# Fitting a nanobody to an acidic protein edge

How does a binder grip a surface where acidic side chains crowd around small hydrophobic patches? Burying a carboxylate costs it water, so a partner must repay that loss or leave it exposed. This is the problem posed by the target, a metallophosphoesterase family protein from Eubacteriales.

Target sequence: MRLGVISDTHGVLRDEVIEKLKGCDYIIHAGDVGGKEIIDKLEGITKTFVVRGNNDKDQWGLTLPEYKEIEMDEVLIYFVHNKADIPKDLKEVDLVIYGHSHKFSNEKIDNIVYLNYMI

Starting nanobody: QVQLVESGGGLVQTGGSLRLSCAASGRLDDNSAIGWFRQAPGKEREFVSSIYFRRDRTFYANSVKGRFTISRDNAKNTVYLQMNSLKAEDTAVYYCAALVNSKVYDNSPSSFDYWGQGTQVTVSS

Backbone model:
Amino acid sequence: MRLGVISDTHGVLRDEVIEKLKGCDYIIHAGDVGGKEIIDKLEGITKTFVVRGNNDKDQWGLTLPEYKEIEMDEVLIYFVHNKADIPKDLKEVDLVIYGHSHKFSNEKIDNIVYLNYMI
Amino acid sequence: QVQLVESGGGLVQTGGSLRLSCAASGRLDDNSAIGWFRQAPGKEREFVSSIYFRRDRTFYANSVKGRFTISRDNAKNTVYLQMNSLKAEDTAVYYCAALVNSKVYDNSPSSFDYWGQGTQVTVSS
């Protein structure tokens, strides 16, 4: 399974990012999308899951969930836009994905991988 | 082809308990999930709890954590929702739903393929 992780697009999705996402089985967008058009483009590549970021306040953005918990190929993934909103009691979660900080990080704490990713 | 029949709903006072049952016809394999959803009048259907069969992994909405317990009886092809410490806010029609033969498990209503008819739960003070 190949998982594409993206966040904080703020209404801009560059062609080189689209090319890098081709071949992914699934895409997760960790928030601050900047409009439905971005998600429509990502869905044109493969199935995309999305959570609401701080700046996703338009009518479409307000329909987005604040977090999601999904199992993909036996990997339990929790994703949310703000690191501060990650529950302390993540039972059996394998991977946490968050955005917002605009800084990449990849940490492993108590057998849970925490990934902060941005374009 | 999966048919689902809910039972166990009814009227109960605040602080009381009910156990809902979801009986499935047909075979559900390890790539299946059963979820409970509820819908109050004038509101959208919302997730309550689910169980993924592969590892009997359970999920709960934050509003029901610690009060509701989902379990499975594989021999009877039945999933249960034990609802304790019931509140007026738990009043809704409760639906059982099934997701079959999937590699991705998502607890949104749109992800589930088969739905039961619903059972009414009413919590009064």

All structures and binding outcomes here come from computer prediction, with nothing measured. Numbering runs sequentially along each chain, without an antibody numbering scheme.

The nanobody engages through two loops, CDR2 (including positions 52 to 59) and CDR3 (including 99 to 108). Each candidate modifies the best design so far. Changed residues always belong to the binder, and the residues they contact belong to the target.

## Candidate 1: tyrosine 52 to phenylalanine, tyrosine 105 to histidine

Both tyrosines rest against the target's Glu71, and Tyr105 also pairs with it backbone to backbone. Do these changes strengthen, weaken or preserve predicted binding?

Result: They strengthen it greatly, by this estimate, and both carry forward. Phe52 keeps the packing, His105 keeps only the backbone bond, and the binder's Arg57 gains a hydrogen bond to Glu74's backbone. Less crowding around Glu71 may help, though neither change is tested alone.

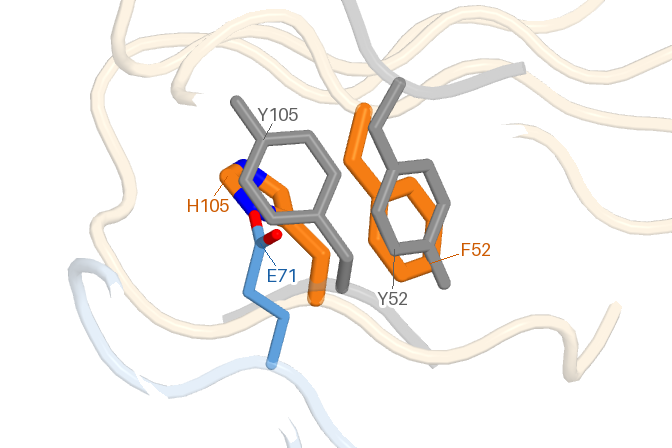
Tyrosine 105 to histidine and tyrosine 52 to phenylalanine beside Glu71, with old side chains gray, new ones orange and target residues blue. Throughout, dashed lines are the polar contacts of just the one model drawn; the text goes by what most predictions agree on, which may be fewer bonds.

## Candidate 2: phenylalanine 52 to arginine, lysine 103 to asparagine, histidine 105 to tyrosine

Phe52 and His105 meet Glu71, while Lys103 lies against Asp73, their backbones hydrogen-bonded. Does this candidate retain less predicted affinity than the best design so far?

Result: Yes, it retains less. Arg52 forms a salt bridge with Glu71 and Asn103 adds a hydrogen bond to Asp73, but the binder's Arg57 releases Glu74's backbone. The new polar contacts may not repay the water they displace.

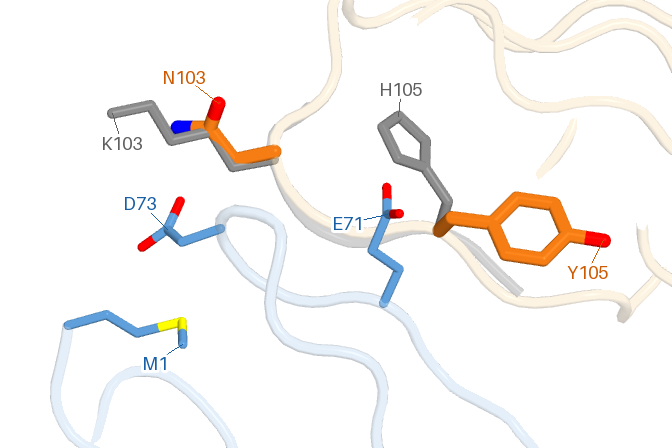
Lysine 103 to asparagine and histidine 105 to tyrosine, with Met1, Glu71 and Asp73.

## Candidate 3: phenylalanine 52 to asparagine, arginine 55 to glutamate

Phe52 leans on Glu71, and Arg55 on Glu74. True or false: this candidate is predicted to bind less well than the best design so far.

Result: True. Asn52 trades packing for a hydrogen bond, Glu55 brings negative charge close to Glu74, and the binder's Arg57 loses a salt bridge with Asp94. Repulsion and lost packing are both plausible costs.

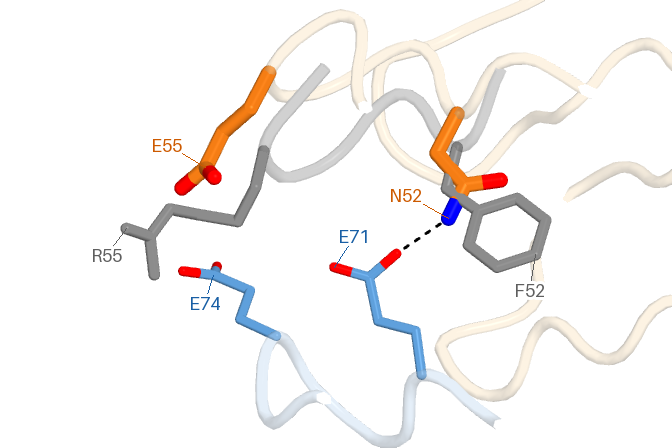
Arginine 55 to glutamate and phenylalanine 52 to asparagine, with Glu71 and Glu74.

## Candidate 4: arginine 54 to lysine, lysine 103 to aspartate, histidine 105 to phenylalanine

Arg54 touches Glu74 and ion-pairs with Asp73, while Lys103 and His105 bond to the backbones of Asp73 and Glu71. Is predicted binding strengthened, weakened or preserved?

Result: Weakened, by this estimate. Both backbone bonds survive, but Lys54 misses Asp73. Asp103 hydrogen-bonds to Tyr26 yet sits near Asp73, which thus exchanges a positive partner for a probably repulsive neighbor.

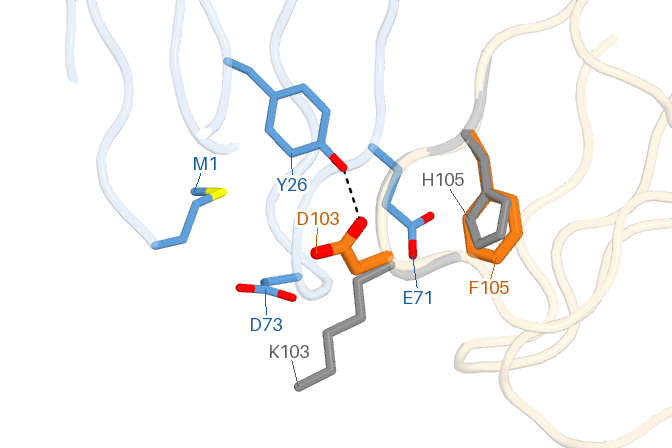
Lysine 103 to aspartate and histidine 105 to phenylalanine, with Met1, Tyr26, Glu71 and Asp73.

## Candidate 5: arginine 54 to glycine, histidine 105 to methionine, aspartate 106 to glycine

Arg54 and Asp106 form salt bridges with Asp73 and Lys68, and His105 holds Glu71's backbone. Does this candidate retain less predicted affinity?

Result: Yes, far less. No reliable binding arrangement emerges, so new contacts cannot be read. Glycines remove the charged side chains and may also loosen both loops.

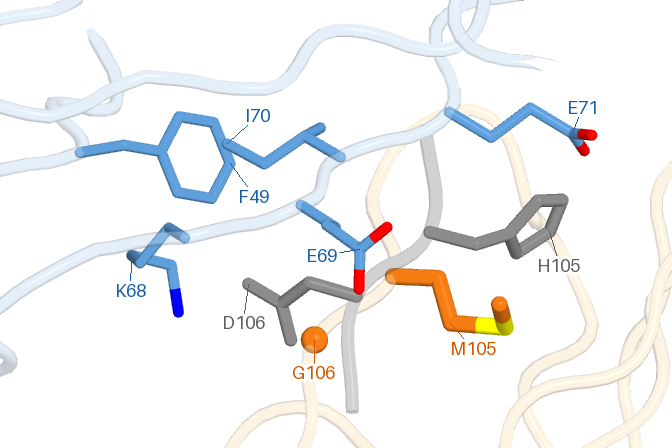
Histidine 105 to methionine and aspartate 106 to glycine, overlaid on the earlier design's pose near Phe49, Lys68 and Glu71.

## Candidate 6: phenylalanine 52 to lysine, arginine 57 to methionine

Phe52 covers Glu71. Arg57 bridges Glu71, Glu92 and Asp94, bonds to Glu74's backbone and lies against Leu76. True or false: predicted binding falls below that of the best design so far.

Result: True, by a wide margin. The nanobody docks differently, with Lys52 pairing with Glu69 and Met57 touching Leu90. Neutral methionine cannot balance the acidic cluster, which may explain the move.

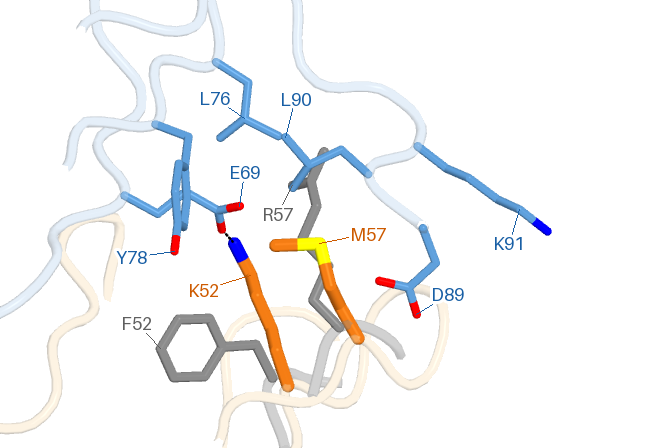
Arginine 57 to methionine and phenylalanine 52 to lysine near Glu69, Leu76 and Leu90, with the old binder overlaid on the new pose.

## Candidate 7: arginine 57 to histidine, phenylalanine 59 to arginine

Arg57 occupies the acidic cluster, and Phe59 rests on Glu69 and Leu76. Do the changes strengthen, weaken or preserve predicted binding?

Result: They weaken it, by this estimate, and the binder shifts. His57 touches Leu76 and Glu92 without salt bridges. Arg59 pairs with Glu69 and contacts Tyr67 and Tyr78, but charge here apparently does not replace what is lost.

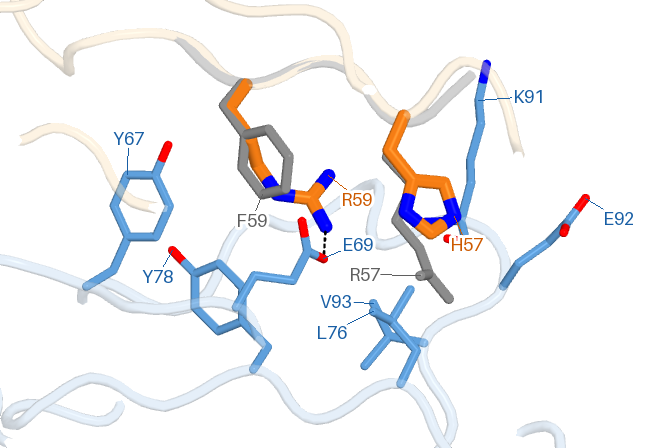
Arginine 57 to histidine and phenylalanine 59 to arginine near Tyr67, Glu69, Leu76 and Glu92, with the old binder overlaid on the new pose.

## Candidate 8: arginine 57 to lysine, lysine 103 to asparagine

Arg57 bridges Glu71, Glu92 and Asp94, and Lys103 lies along Asp73. Does this candidate retain less predicted affinity?

Result: Yes, it retains less. Asn103 hydrogen-bonds to Asp73. Lys57 bonds to Lys91's backbone but makes no salt bridge, although the binder's Arg55 picks up Asp94. Arginine's broad guanidinium group probably spans the acids in a way lysine's single amine cannot.

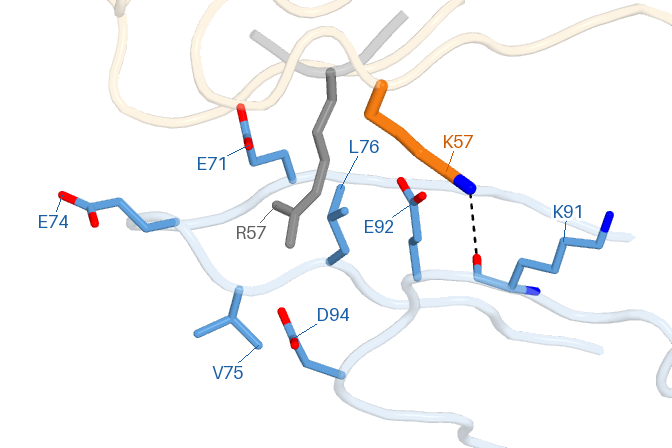
Arginine 57 to lysine, with Glu71, Lys91, Glu92 and Asp94.

## Candidate 9: phenylalanine 52 to threonine, arginine 57 to tryptophan

Both old side chains meet Glu71, with Arg57 also reaching Glu92 and Asp94. True or false: this candidate is expected to bind less well than the best design so far.

Result: True. Thr52 hydrogen-bonds to Glu71, while Trp57 spreads over Glu71, Glu74, Val75 and Leu76 and bonds to Glu92. Broad coverage seems a poor substitute for neutralizing charge.

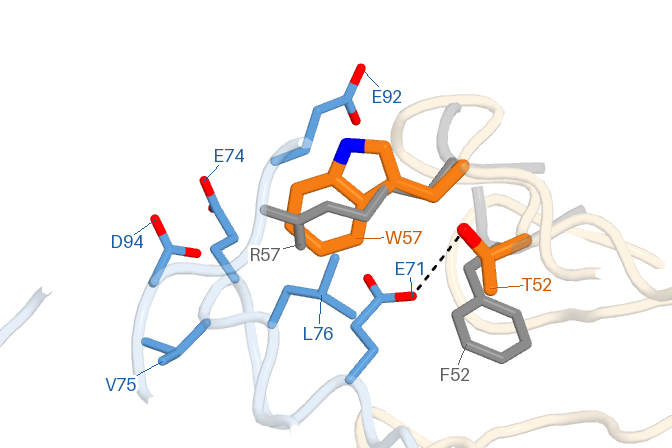
Arginine 57 to tryptophan and phenylalanine 52 to threonine, with Glu71, Val75, Leu76 and Glu92.

## Candidate 10: arginine 55 to leucine, aspartate 106 to glutamate

Arg55 lies against Glu74 without a salt bridge, while Asp106 pairs with Lys68. Is predicted binding strengthened, weakened or preserved?

Result: Strengthened, by this estimate, and both changes carry forward. Leu55 keeps the Glu74 contact, suggesting that positive charge is dispensable there. The longer Glu106 holds Lys68 and also reaches Phe49. Either change could account for the gain.

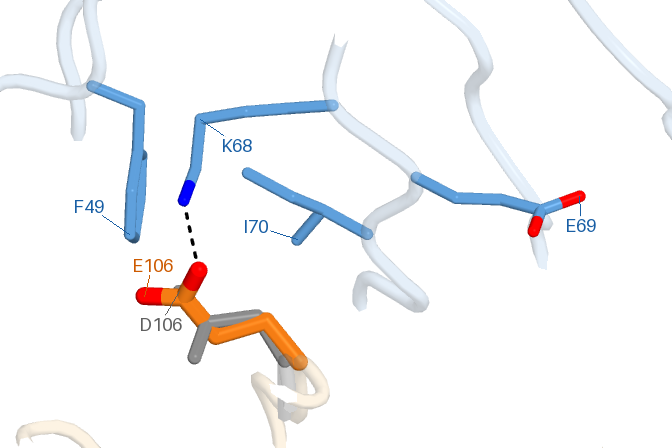
Aspartate 106 to glutamate, with Phe49, Lys68 and Ile70.

## Candidate 11: leucine 99 to lysine, glutamate 106 to aspartate, serine 108 to aspartate

Leu99 has no lasting target contact, Glu106 meets Phe49 and Lys68, and Ser108 grazes Lys68. Does this candidate retain less predicted affinity?

Result: No, it holds more, and all three changes carry forward. Asp106 keeps the salt bridge and settles against Ile70. Lys99 makes no stable contact and Asp108 only brushes Lys68, so contacts hardly explain the gain. Longer-range attraction to Lys68 is one possibility.

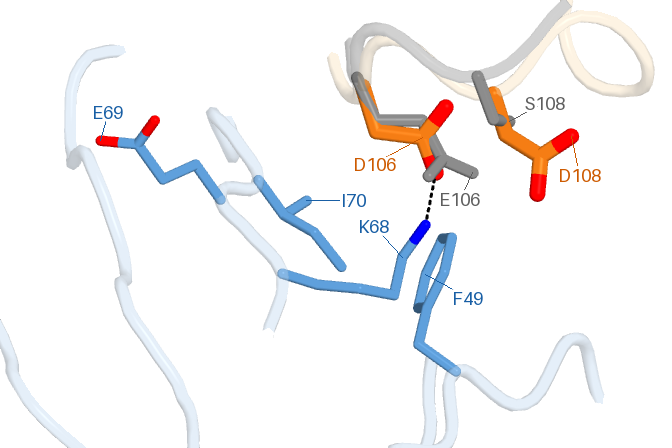
Glutamate 106 to aspartate and serine 108 to aspartate, with Phe49, Lys68 and Ile70.

## Candidate 12: arginine 57 to tyrosine, histidine 105 to asparagine

Arg57 ties the acidic cluster together, and His105 bonds to Glu71's backbone. True or false: predicted binding falls below that of the best design so far.

Result: True, far below. Asn105 adds a hydrogen bond to Glu71, and the binder's Arg54 switches from Asp73 to Glu71. Tyr57 touches Glu71, Leu76 and Glu92 but offers no countercharge, the likeliest cost.

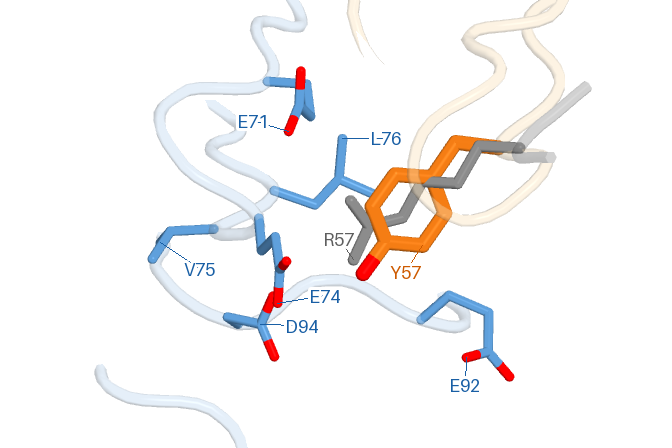
Arginine 57 to tyrosine, with Glu71, Leu76, Glu92 and Asp94.

## Candidate 13: histidine 105 to tyrosine, aspartate 106 to glutamate, aspartate 108 to serine

His105 holds Glu71's backbone, Asp106 meets Lys68 and Ile70, and Asp108 skims Lys68. Do the changes strengthen, weaken or preserve predicted binding?

Result: They weaken it greatly, by this estimate. Tyr105 presses against Glu71, Glu106 exchanges Ile70 for Phe49, and the binder's Arg54 loses its Asp73 salt bridge. Glu106 and Ser108 both served in candidate 10, so suspicion falls on Tyr105, though Lys99 also differs from that design.

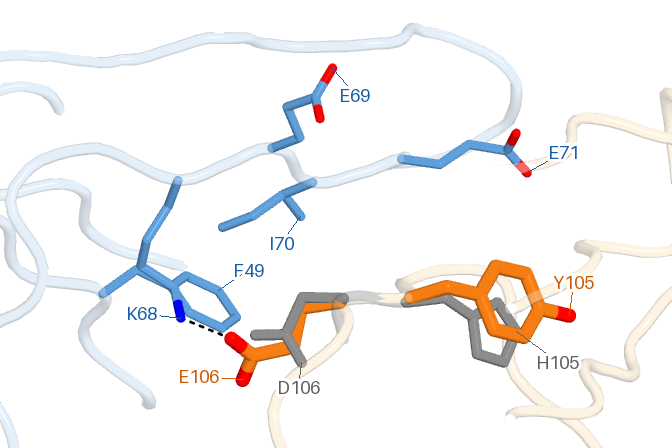
Aspartate 106 to glutamate and histidine 105 to tyrosine, with Phe49, Lys68, Ile70 and Glu71.

## Candidate 14: phenylalanine 59 to tyrosine, lysine 103 to glycine

Phe59 covers Glu69 and Leu76, and Lys103 pairs with Asp73's backbone. Does this candidate retain less predicted affinity?

Result: Yes, far less, and the model cannot place the binder with confidence. Glycine may loosen the backbone pairing, or the added hydroxyl may fit poorly, but there are no dependable contacts to decide between them.

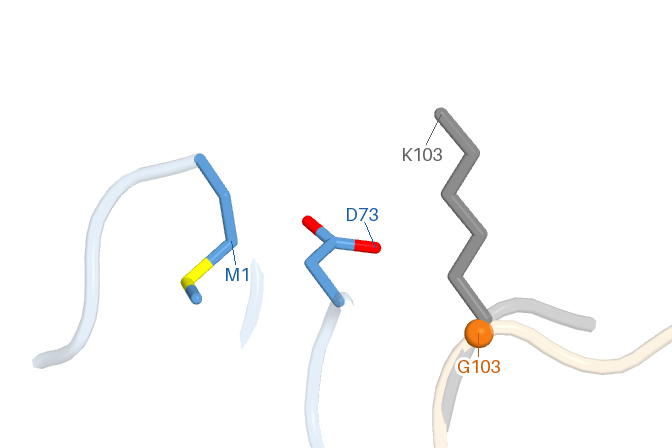
Lysine 103 to glycine, with Met1 and Asp73.

## Candidate 15: phenylalanine 52 to tyrosine, arginine 57 to glycine

Phe52 rests on Glu71, beside Arg57's network of salt bridges. True or false: this candidate is expected to bind less well than the best design so far.

Result: True, much less well. Tyr52 still lies against Glu71, whereas Gly57 makes no lasting contact. Leaving the acidic cluster without its partner is the probable cause.

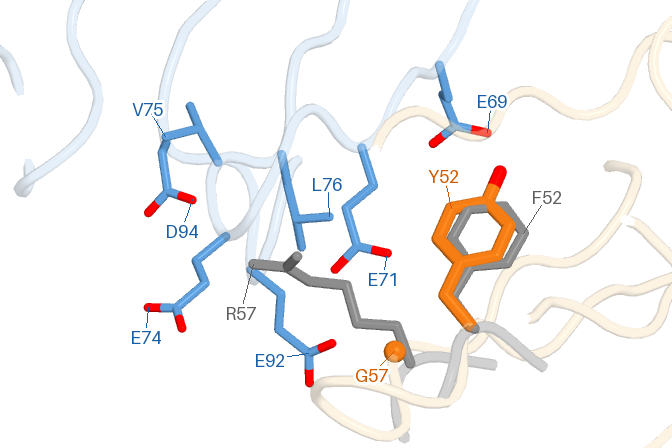
Arginine 57 to glycine and phenylalanine 52 to tyrosine, with Glu71, Leu76, Glu92 and Asp94.

## Candidate 16: phenylalanine 52 to arginine, lysine 103 to aspartate

Phe52 touches Glu71, and Lys103 touches Asp73. Is predicted binding strengthened, weakened or preserved?

Result: Greatly weakened, by this estimate. Arg52 pairs with Glu71, and Asp103 reaches Met1 and Tyr26 but puts like charge beside Asp73. The binder's Arg54 loses its bridge to Asp73, and its Arg57 releases Asp94 and Glu74's backbone. The new charges appear to disrupt the existing network.

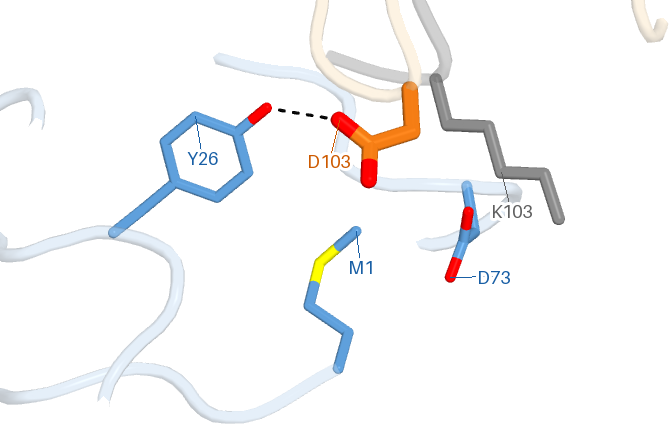
Lysine 103 to aspartate, with Met1, Tyr26 and Asp73.

## Candidate 17: phenylalanine 52 to tryptophan, phenylalanine 59 to isoleucine

Phe52 lies on Glu71, and Phe59 on Glu69 and Leu76. Does this candidate retain less predicted affinity?

Result: Yes, far less. Trp52 extends to Ile70 and Leu76, Ile59 only skims Glu69, and the binder's Arg57 loses Asp94. The larger ring may crowd Arg57, while isoleucine seems too short to replace phenylalanine.

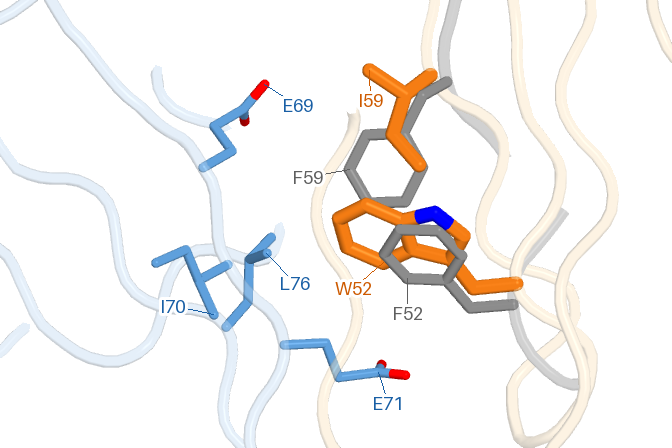
Phenylalanine 52 to tryptophan and phenylalanine 59 to isoleucine, with Glu69, Ile70, Glu71 and Leu76.

## Candidate 18: phenylalanine 52 to arginine, lysine 103 to asparagine, aspartate 108 to serine

Phe52 contacts Glu71, Lys103 contacts Asp73, and Asp108 brushes Lys68. True or false: predicted binding falls below that of the best design so far.

Result: True. Arg52 bridges Glu69 and Glu71, Asn103 bonds to Tyr26 and Asp73, and Ser108 falls out of contact. The binder also loses Arg54's bridge to Asp73 and Arg57's bond to Glu74. The drop is smaller than in candidate 16, consistent with a neutral residue at 103 being less costly than an acid.

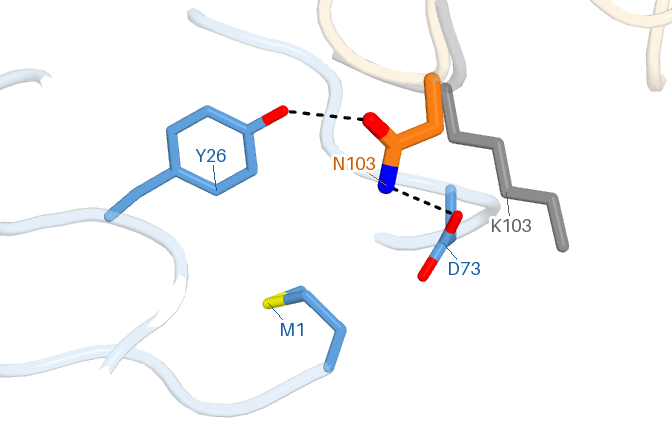
Lysine 103 to asparagine, with Met1, Tyr26 and Asp73.

## The overall best design

Candidate 11 is the best overall, with a confidently modelled interface and far better predicted binding than the start. It differs from the starting nanobody by Phe52, Leu55, Lys99, His105 and Asp108.

Final sequence: QVQLVESGGGLVQTGGSLRLSCAASGRLDDNSAIGWFRQAPGKEREFVSSIFFRLDRTFYANSVKGRFTISRDNAKNTVYLQMNSLKAEDTAVYYCAAKVNSKVHDNDPSSFDYWGQGTQVTVSS

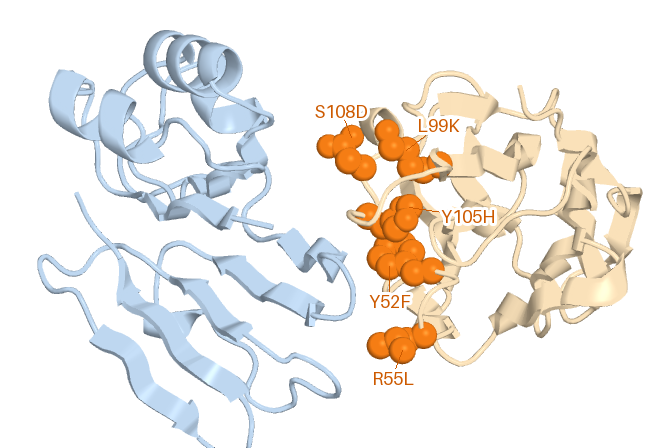
The whole final complex, with the target pale blue, the binder pale orange and side chains that differ from the start as orange spheres.

## What this target wants from a binder

In CDR2, the predictions favor arginine at 57, spanning the target's Glu71, Glu92 and Asp94. Every candidate replacing it fares worse, even with lysine, though each carries another change too. They also favor Arg54 pairing with Asp73, phenylalanines at 52 and 59 covering Glu71, Glu69 and Leu76, and leucine at 55 against Glu74.

In CDR3, they favor Lys103 and the compact His105, whose backbones pair with the target's Asp73 and Glu71. Between them, Val104, which is never varied, fills the hydrophobic patch of Met1, Tyr26, Phe49 and Met72. Position 106 suits an acid facing Lys68. Lys99 and Asp108 accompany a gain, but their roles are uncertain.

The predictions argue against acids at 55 or 103, glycine at contact positions, and a return to tyrosine at 105. They also discourage extra positive charge at 52 or 59, since on this acidic surface new salt bridges repeatedly arrive alongside the loss of established contacts.